The target was a SAF domain-containing protein from Desulfovibrio: MPYHENSRKTFIAAGPIPQDCMVKLTAAGLEVCGEGEVPVGVTEVGARVAGEHVGVRLLNTPGTLEVACGATVTLGQLLSSGEAGAVAPHSGSAPLVGMALRAGASGGLVEIMPVFNPIPGTVPGE

The starting antibody Fv, with its heavy (HC) and light (LC) chains each numbered sequentially, was: VH: EVQLVQSGAEVKKPGASVKVSCKASGYRFWPFSMHWVRQAPGQGLEWIGYINPYDGKATYRRKFQGRVTMTADTSTSTVYMELSSLRSEDTAVYYCARGMYGSRFGGYFDYWGQGTLVTVSS VL: DVQVTQSPSSLSASVGDRVTITCRSSQSLLYSKGNNLLSWYLHKPGKAPQLLIYEASTRASGVPDRFSGSGSGTDFTLTISSLQPEDFATYYCQQAYSRPPTFGQGTKVEIK

Here is the predicted structure of the unmutated complex.
């Protein structure tokens, strides 16, 4: 459908990666994104082992994304990368990754309006 | 049904090492952090450290740095904690505990193993 | 390290009593709007600890309605509205705001 090409790209996995999770680029390949880190996108299917090709929806997509959720979030809440590739509430100077388009809870998925912001930052309590 | 099953009780002499295992079942092991918490006799709960199975990286409480090593084997869904240079004050029940998915460094422990008594005596 | 301190250290109560335990943090545990990083656990001798409350006020799955958590910032409360025989245990608060996560010293709830 979209009147434009989706912002997606295939990468080589540096290890196992679940579907629907935030991922970052490293010299070893694509890895799960951790708390406060700068992701490039959200996996479609993921990877079972290092060396596999992984389809990724990039955060600069004109559409919305569904991504793993790691905390209680509310409609309109600003989000950052949390642990294990899940999104979490934005705090401090952590890199913004999007805005929740519905309520979400830990263990589920949440639809986000993504933001690609490659500016590093910090989370509170570190 | 989430289950964390730990290895059995151990008796060790001062200066020895102990390696405690924690086998997980009933959930997708890989994305959840695993924490170790101990309770010495008559004491409260003390956090030791955690490991993320998805990248194999561990973080330890400063007092245990240099004496503790945590590893994860995703193929067997098992986490190990090894504590070396044991002292009598290391006598405690050691628990593995799963961090709630996606929470800040897994800091809410929603499921716990049954505990492993480690006794350090001369 | 962030310190959390419970009050009281112990209490005696009867079945049916309302019990209140407080937890005070050395610094604010408010991570983001409405998100206080504090949990409460129940621990019986010979058993694993059990998560009761996370995010200061959210009951964990399977935890009875008589348990509630409240508070924000530095001051938090666990309330048991009507104490049951299985509730005689030691209760711990725990902060997850910064590493290392730290536990309160515990509150022992004993039968009167």
């Amino acid at each position: 459908m979209p009147y434009h090409e989706n912002s997606r790209k295939t990468f080589i996995a540096a290890g196992p990666i679940p579907q629907d999770c935030m991922v970052k680029l490293t010299a070893a390949g694509l890895e799960v994104c951790g708390e406060g880190e700068v992701p490039v996108g959200v996996t479609e299917v993921g990877a079972r082992v290092a060396g596999e090709h992984v389809g990724v929806r990039l955060l600069n997509t004109p559409g919305t994304l569904e991504v793993a959720c790691g905390a209680t979030v509310t409609l309109g809440q600003l989000l950052s990368s949390g642990e294990a590739g899940a999104v979490a509430p934005h705090s401090g100077s952590a890199p913004l990754v999007g805005m929740a388009l519905r309520a979400g809870a830990s263990g589920g998925l949440v639809e986000i309006m993504p933001v690609f912001n490659p500016i590093p930052g910090t989370v509170p309590g570190e | 049904e989430v289950q964390l099953v730990q290895s059995g009780a151990e008796v060790k002499k001062p200066g020895a090492s102990v390696k405690v295992s924690c086998k997980a079942s009933g959930y997708r092991f890989w994305p959840f952090s695993m924490h170790w918490v101990r309770q010495a006799p008559g004491q409260g709960l003390e956090w030791i450290g955690y490991i993320n199975p998805y990248d194999g990286k561990a973080t330890y409480r400063r007092k245990f740095q240099g004496r503790v090593t945590m590893t994860a084997d995703t193929s067997t869904s098992t986490v190990y904690m090894e504590l070396s240079s044991l002292r009598s004050e290391d006598t405690a029940v050691y628990y593995c505990a799963r961090g709630m998915y996606g929470s800040r460094f897994g800091g809410y422990f929603d499921y716990w193993g049954q505990g492993t008594l480690v006794t350090v005596s001369s | 390290d962030v310190q959390v301190t419970q009050s009281p250290s112990s209490l005696s109560a009867s079945v049916g009593d309302r019990v209140t335990i407080t937890c005070r943090s050395s610094q604010s545990l408010l991570y983001s709007k409405g998100n206080n990083l504090l949990s409460w656990y129940l621990h019986k001798p010979g058993k694993a600890p059990q998560l009761l409350i996370y995010e200061a006020s959210t009951r964990a799955s399977g935890v009875p309605d008589r348990f509630s958590g409240s508070g924000s910032g530095t001051d938090f409360t666990l309330t048991i509205s009507s104490l049951q025989p299985e509730d005689f245990a030691t209760y711990y608060c725990q902060q997850a705001y910064s590493r290392p996560p730290t536990f309160g010293q515990g509150t022992k709830v004993e039968i009167k």

Nothing was measured in the laboratory; all structures and effects on binding are a model's predictions.

In the variant with HC Tyr101 to Asp and HC Arg104 to Asn, the predicted hold on the target was weaker than in the parent, the best design so far. In the parent's CDR-H3, Tyr101 lay against target Ala68 and Ala84 and made a backbone hydrogen bond to target Ser106. HC Arg104 formed a salt bridge with target Glu35 and hydrogen-bonded to the backbone of target Pro124. The variant could not be placed reliably, so its contacts are unknown, but losing both a ring and a positive charge was a plausible cost.

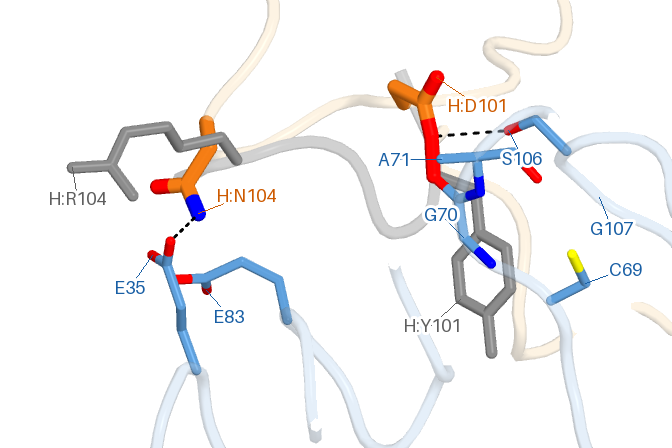
HC Tyr101 to Asp and HC Arg104 to Asn are shown near target Glu35 and Ser106, with old side chains gray, new ones orange and target residues blue. Only one of the repeated predictions is pictured each time, with dashes for its possible hydrogen bonds; the text goes by what most predictions agree on, which may be fewer bonds.

Mutating HC Pro31 to Arg and LC Tyr31 to Asn diminished predicted binding. The CDR-H1 proline had only grazed target Ala84, whereas the CDR-L1 tyrosine had hydrogen-bonded to target Glu35 and rested on target Ser91 and Pro124. No dependable complex emerged, though Asn is probably too short to span those partners.

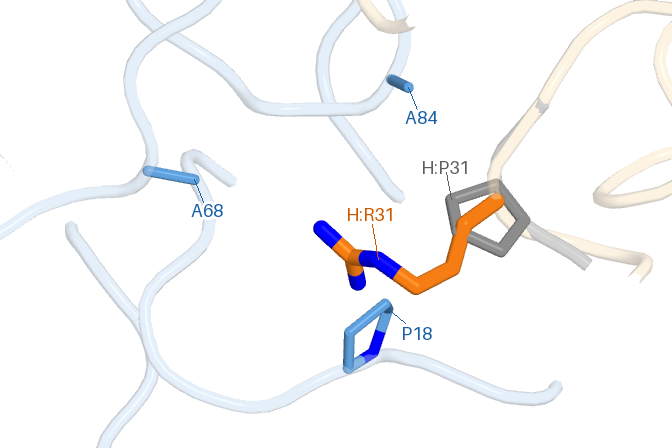
HC Pro31 to Arg is overlaid on the parent's pose near target Pro18 and Ala84.

Applied to the parent, HC Tyr54 to Leu and HC Gly102 to Asp were predicted to disfavor binding. The CDR-H2 tyrosine had covered target Val32 and Ala84, a nonpolar patch that may suit a flat ring better than branched Leu. The glycine had skimmed target Gly70, Glu83 and Ala86, where a side chain might not fit. The new geometry was uncertain.

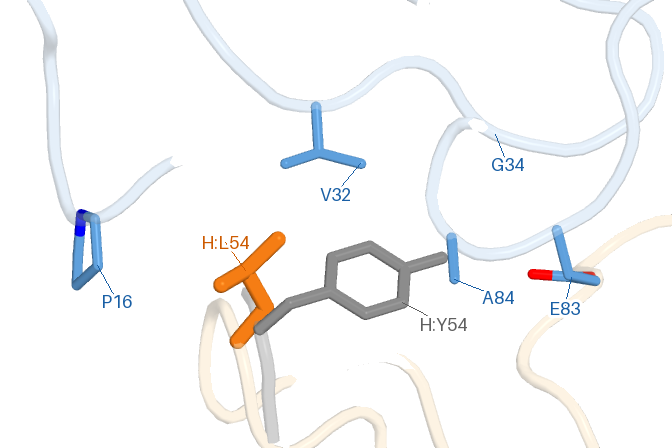
HC Tyr54 to Leu is overlaid near target Val32 and Ala84.

The computed affinity of the variant with HC Tyr101 to Trp and LC Tyr31 to His came out behind the parent's. Both positions stayed aromatic, yet the binder found no clear placement. Trp may be too broad beside target Ala68 and Ala84, or His too short to reach target Glu35.

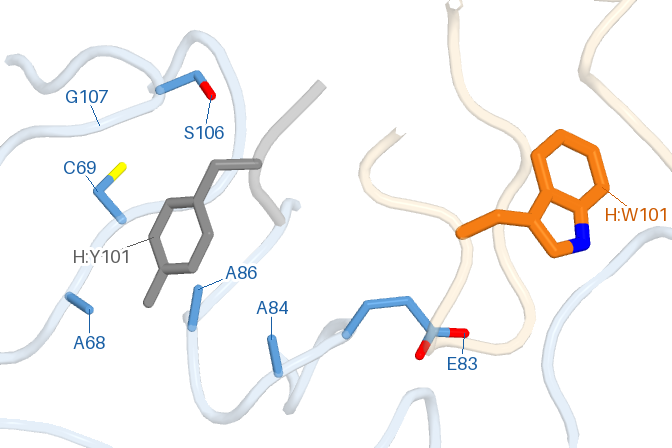
HC Tyr101 to Trp is overlaid beside target Ala68 and Ala84.

With HC Tyr54 to Arg and HC Gly102 to Lys, the modelled hold was weaker. Arg brought charge to a position that had faced nonpolar target Val32. Lys might have complemented target Glu83, but variants with either charge at HC 102 had now fared worse. Crowding could explain that, although both also lacked HC Tyr54 and neither gave trustworthy contacts.

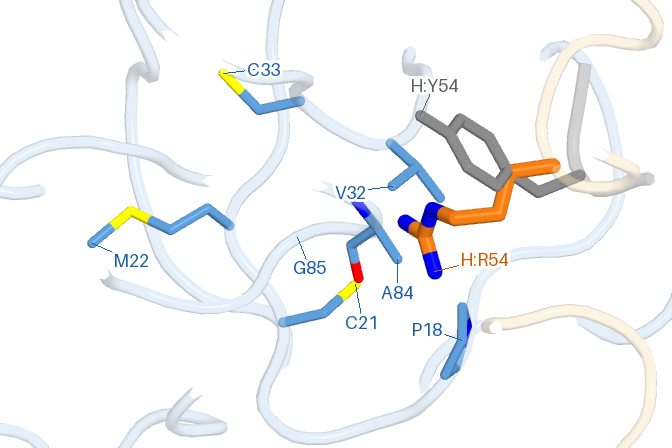
HC Tyr54 to Arg is overlaid near target Cys21, Val32 and Ala84.

Mutating HC Tyr101 to Leu and LC Tyr31 to His reduced predicted binding, leaving the orientation unresolved. Leu kept nonpolar character for target Ala68 and Ala84 but gave up the ring's shape. Since the same His had accompanied Trp at HC 101, the LC mutation alone could account for both results.

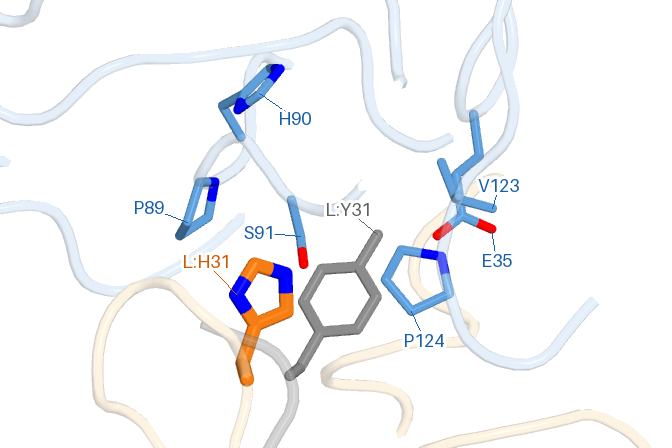
LC Tyr31 to His is overlaid among target Glu35, Ser91 and Pro124.

Introducing HC Arg104 to Gly and HC Gly106 to Asp disfavored binding in the model. The first mutation removed the salt bridge partner of target Glu35, and the second put an acid where glycine had brushed target Glu83. The complex was poorly defined, but a more negative loop would be expected to suit this acidic surface badly.

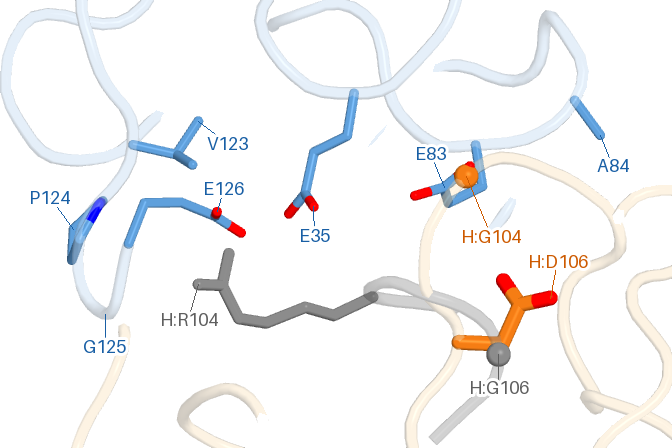
HC Arg104 to Gly and HC Gly106 to Asp are overlaid near target Glu35 and Glu83.

For HC Trp30 to Tyr with HC Tyr54 to Ser, predicted affinity fell behind the parent's. The CDR-H1 tryptophan had lain against target Pro16 and Pro18, and proline rings pair well with broad aromatic faces. Both mutations shrank the surface available for packing, a reasonable explanation that the uncertain structure could not confirm.

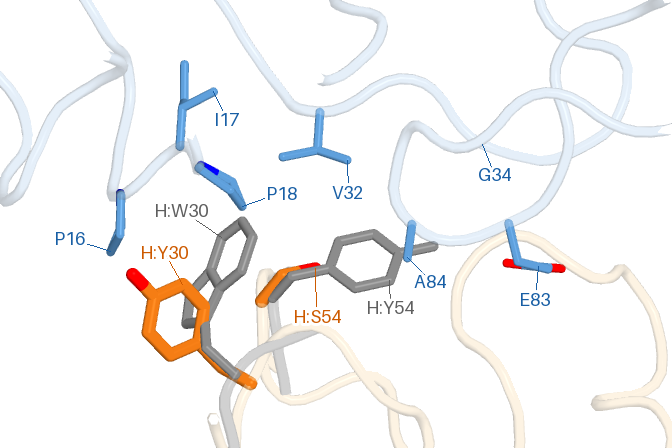
HC Trp30 to Tyr and HC Tyr54 to Ser are overlaid near target Pro16, Pro18 and Val32.

In the variant with HC Trp30 to Tyr and HC Phe105 to Tyr, the expected hold was weaker. The phenylalanine had made only slight contact with target Glu35 and Glu83. Reduced coverage of the target prolines may have mattered, but without a reliable structure its effect could not be separated from that of the added hydroxyl at HC 105.

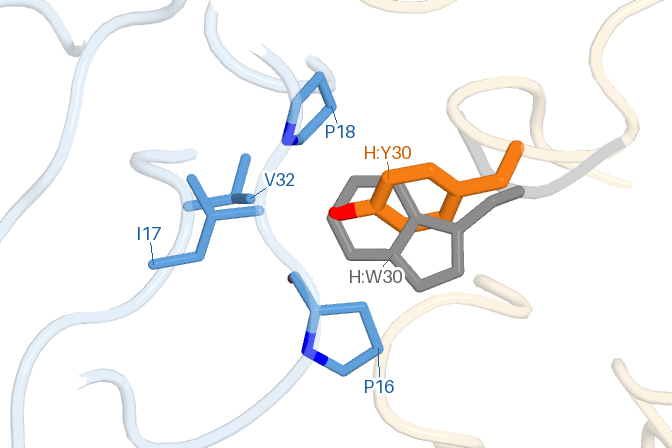
HC Trp30 to Tyr is overlaid against target Pro16, Ile17 and Pro18.

Changing HC Trp30 to Val and HC Gly106 to Arg diminished computed binding, with no convincing arrangement. Val offers the target prolines far less surface than Trp does. Any attraction between Arg and target Glu83 did not compensate, and the loop may need glycine's flexibility here.

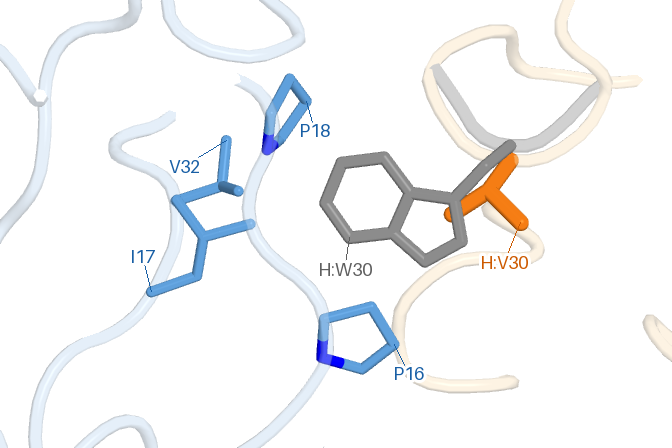
HC Trp30 to Val is overlaid near target Pro16 and Pro18.

Made in the parent, HC Tyr54 to Leu and HC Arg104 to Asn were predicted to disfavor binding. Each had already appeared in a weaker variant. The new contacts could not be read, but the pair removed both the ring over target Val32 and the charge facing target Glu35.

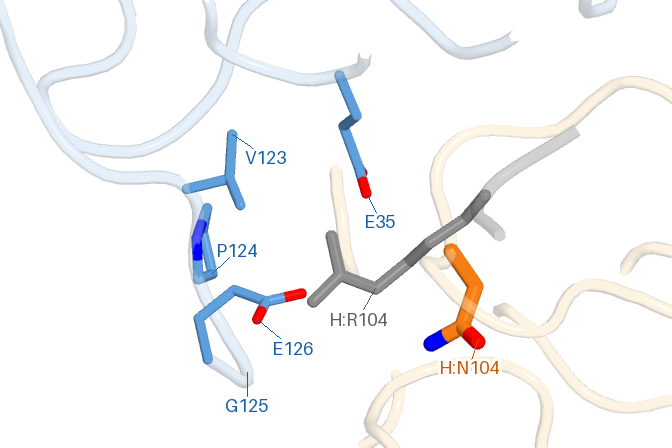
HC Arg104 to Asn is overlaid near target Glu35 and Pro124.

The modelled affinity of HC Trp30 to Tyr with HC Met100 to Pro trailed the parent's, and its placement was doubtful. The methionine had only a glancing contact with target Ser106, but proline restricts the backbone and could have distorted CDR-H3. The smaller ring at HC 30 was an equally plausible cause.

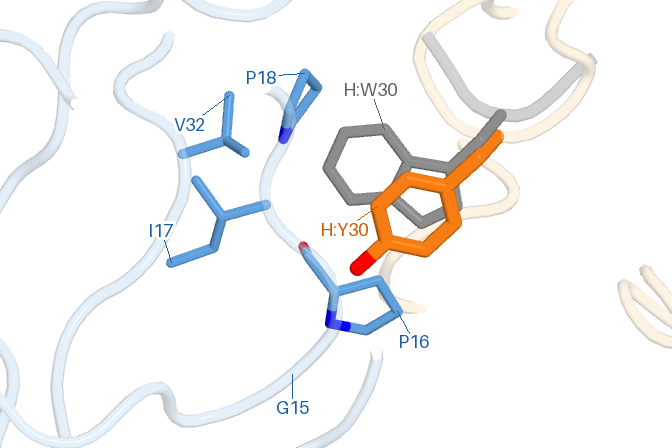
HC Trp30 to Tyr is overlaid near target Gly15, Pro16 and Pro18.

With HC Arg104 to Tyr and LC Asn35 to Val, the predicted hold was weaker. Tyr can donate a hydrogen bond but cannot form a salt bridge with target Glu35. The CDR-L1 asparagine had merely brushed target Pro89, making the arginine the likelier loss, although no firm geometry supported this.

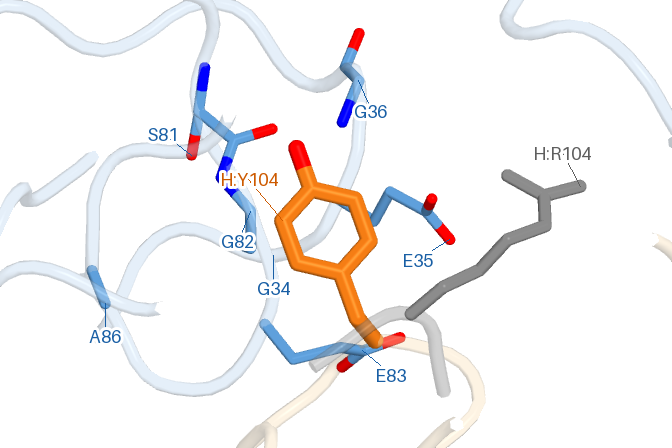
HC Arg104 to Tyr is overlaid near target Glu35 and Glu83.

Mutating HC Arg104 to Trp and LC Arg99 to His lowered predicted binding. The CDR-L3 arginine had formed salt bridges with target Glu83 and Glu126. The variant's position was unclear, but Trp is uncharged and His mostly so at neutral pH, which probably left the target glutamates without their partners.

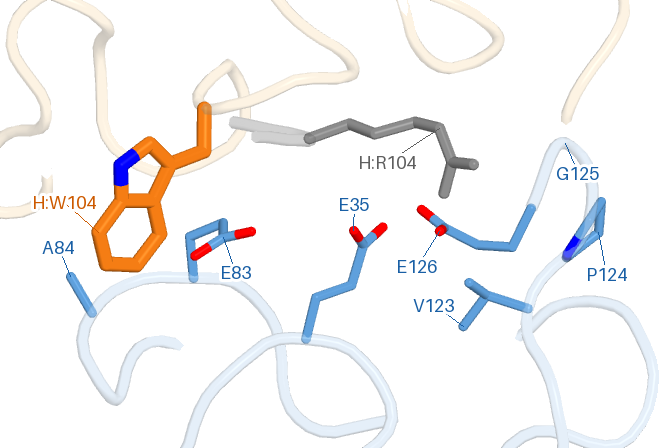
HC Arg104 to Trp is overlaid among target Glu35, Glu83 and Glu126.

Together, HC Arg28 to Met and HC Gly102 to Tyr disfavored modelled binding and gave no settled complex. The CDR-H1 arginine had made no consistent target contact. Variants with acidic, basic and aromatic residues at HC 102 had all fallen behind, suggesting little room beside target Gly70 and Ala86.

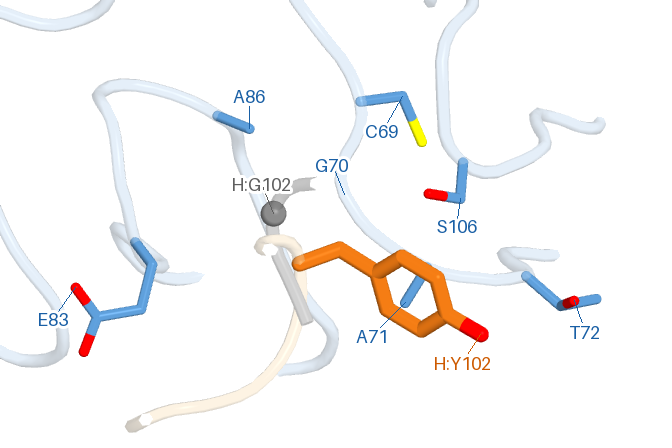
HC Gly102 to Tyr is overlaid near target Gly70, Glu83 and Ala86.

The predicted affinity of the variant with HC Phe105 to Tyr and LC Pro101 to Leu came out ahead, and it replaced the starting design as parent. Where Phe had only grazed target Glu35 and Glu83, Tyr hydrogen-bonded to target Glu126, whose carboxylate is a good acceptor for a hydroxyl. LC 101 had no lasting target contact before or after, so any contribution was presumably indirect. The gain came although LC Ser98 lost its packing against target Gly125, and LC Arg99 its salt bridge with target Glu83. The earlier setback with HC Tyr105 may therefore have come from replacing HC Trp30, though none of these mutations was tested alone.

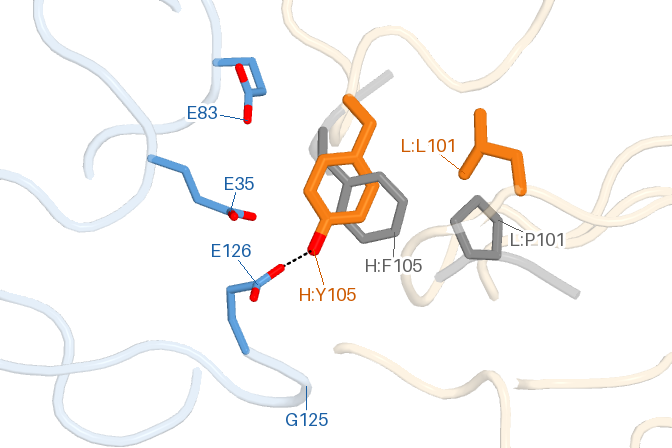
HC Phe105 to Tyr and LC Pro101 to Leu are shown with target Glu35, Glu83 and Glu126.

In the variant adding HC Asn52 to Arg and HC Pro53 to Thr, the predicted hold was far stronger than the new parent's, and both mutations were kept. Neither original CDR-H2 residue had steadily contacted the target. Arg now lightly touched target Glu83, Thr made no consistent contact, and HC Met100 no longer packed against target Ser106. These contacts do not explain so large a gain. Extra positive charge near the acidic surface may have helped, as might freeing the backbone beside HC Tyr54.

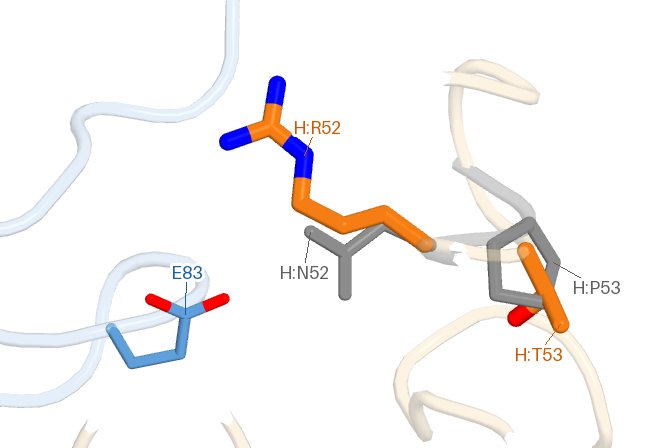
HC Asn52 to Arg and HC Pro53 to Thr are shown with target Glu83.

This variant was the best overall, with far better predicted binding than the start and a moderately confident interface. It carried HC Asn52 to Arg, HC Pro53 to Thr, HC Phe105 to Tyr and LC Pro101 to Leu: VH: EVQLVQSGAEVKKPGASVKVSCKASGYRFWPFSMHWVRQAPGQGLEWIGYIRTYDGKATYRRKFQGRVTMTADTSTSTVYMELSSLRSEDTAVYYCARGMYGSRYGGYFDYWGQGTLVTVSS VL: DVQVTQSPSSLSASVGDRVTITCRSSQSLLYSKGNNLLSWYLHKPGKAPQLLIYEASTRASGVPDRFSGSGSGTDFTLTISSLQPEDFATYYCQQAYSRPLTFGQGTKVEIK

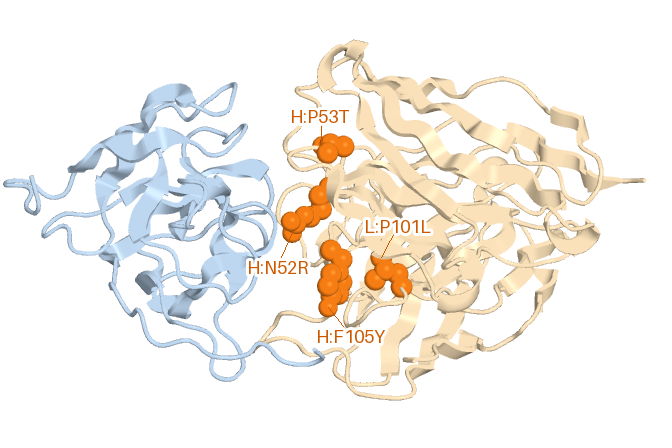
The final complex is shown with the target pale blue, the binder pale orange and the mutated side chains as orange spheres.

The predictions favored aromatic rings over the target's nonpolar patches: HC Trp30 on target Pro16 and Pro18, HC Tyr54 on target Val32 and Ala84, and HC Tyr101 on target Ala68 and Ala84. Opposite the glutamates, they favored positive charges and hydroxyls. In the final model, HC Arg104 formed salt bridges with target Glu35 and Glu126, and LC Arg99 with the latter, while LC Tyr31 and HC Tyr105 hydrogen-bonded to those two acids respectively. LC Glu55 also hydrogen-bonded to target Thr72 and LC Tyr97 rested on target Gly125, though neither was varied.

Because mutations came in pairs, preferences at single positions remain inferences. On that footing, the predictions favored keeping HC Arg52 with Thr53, and HC Tyr105 with LC Leu101. They argued against shrinking or reshaping the main aromatic contacts, neutralizing the salt-bridging arginines, or adding side chains at HC Gly102 and Gly106.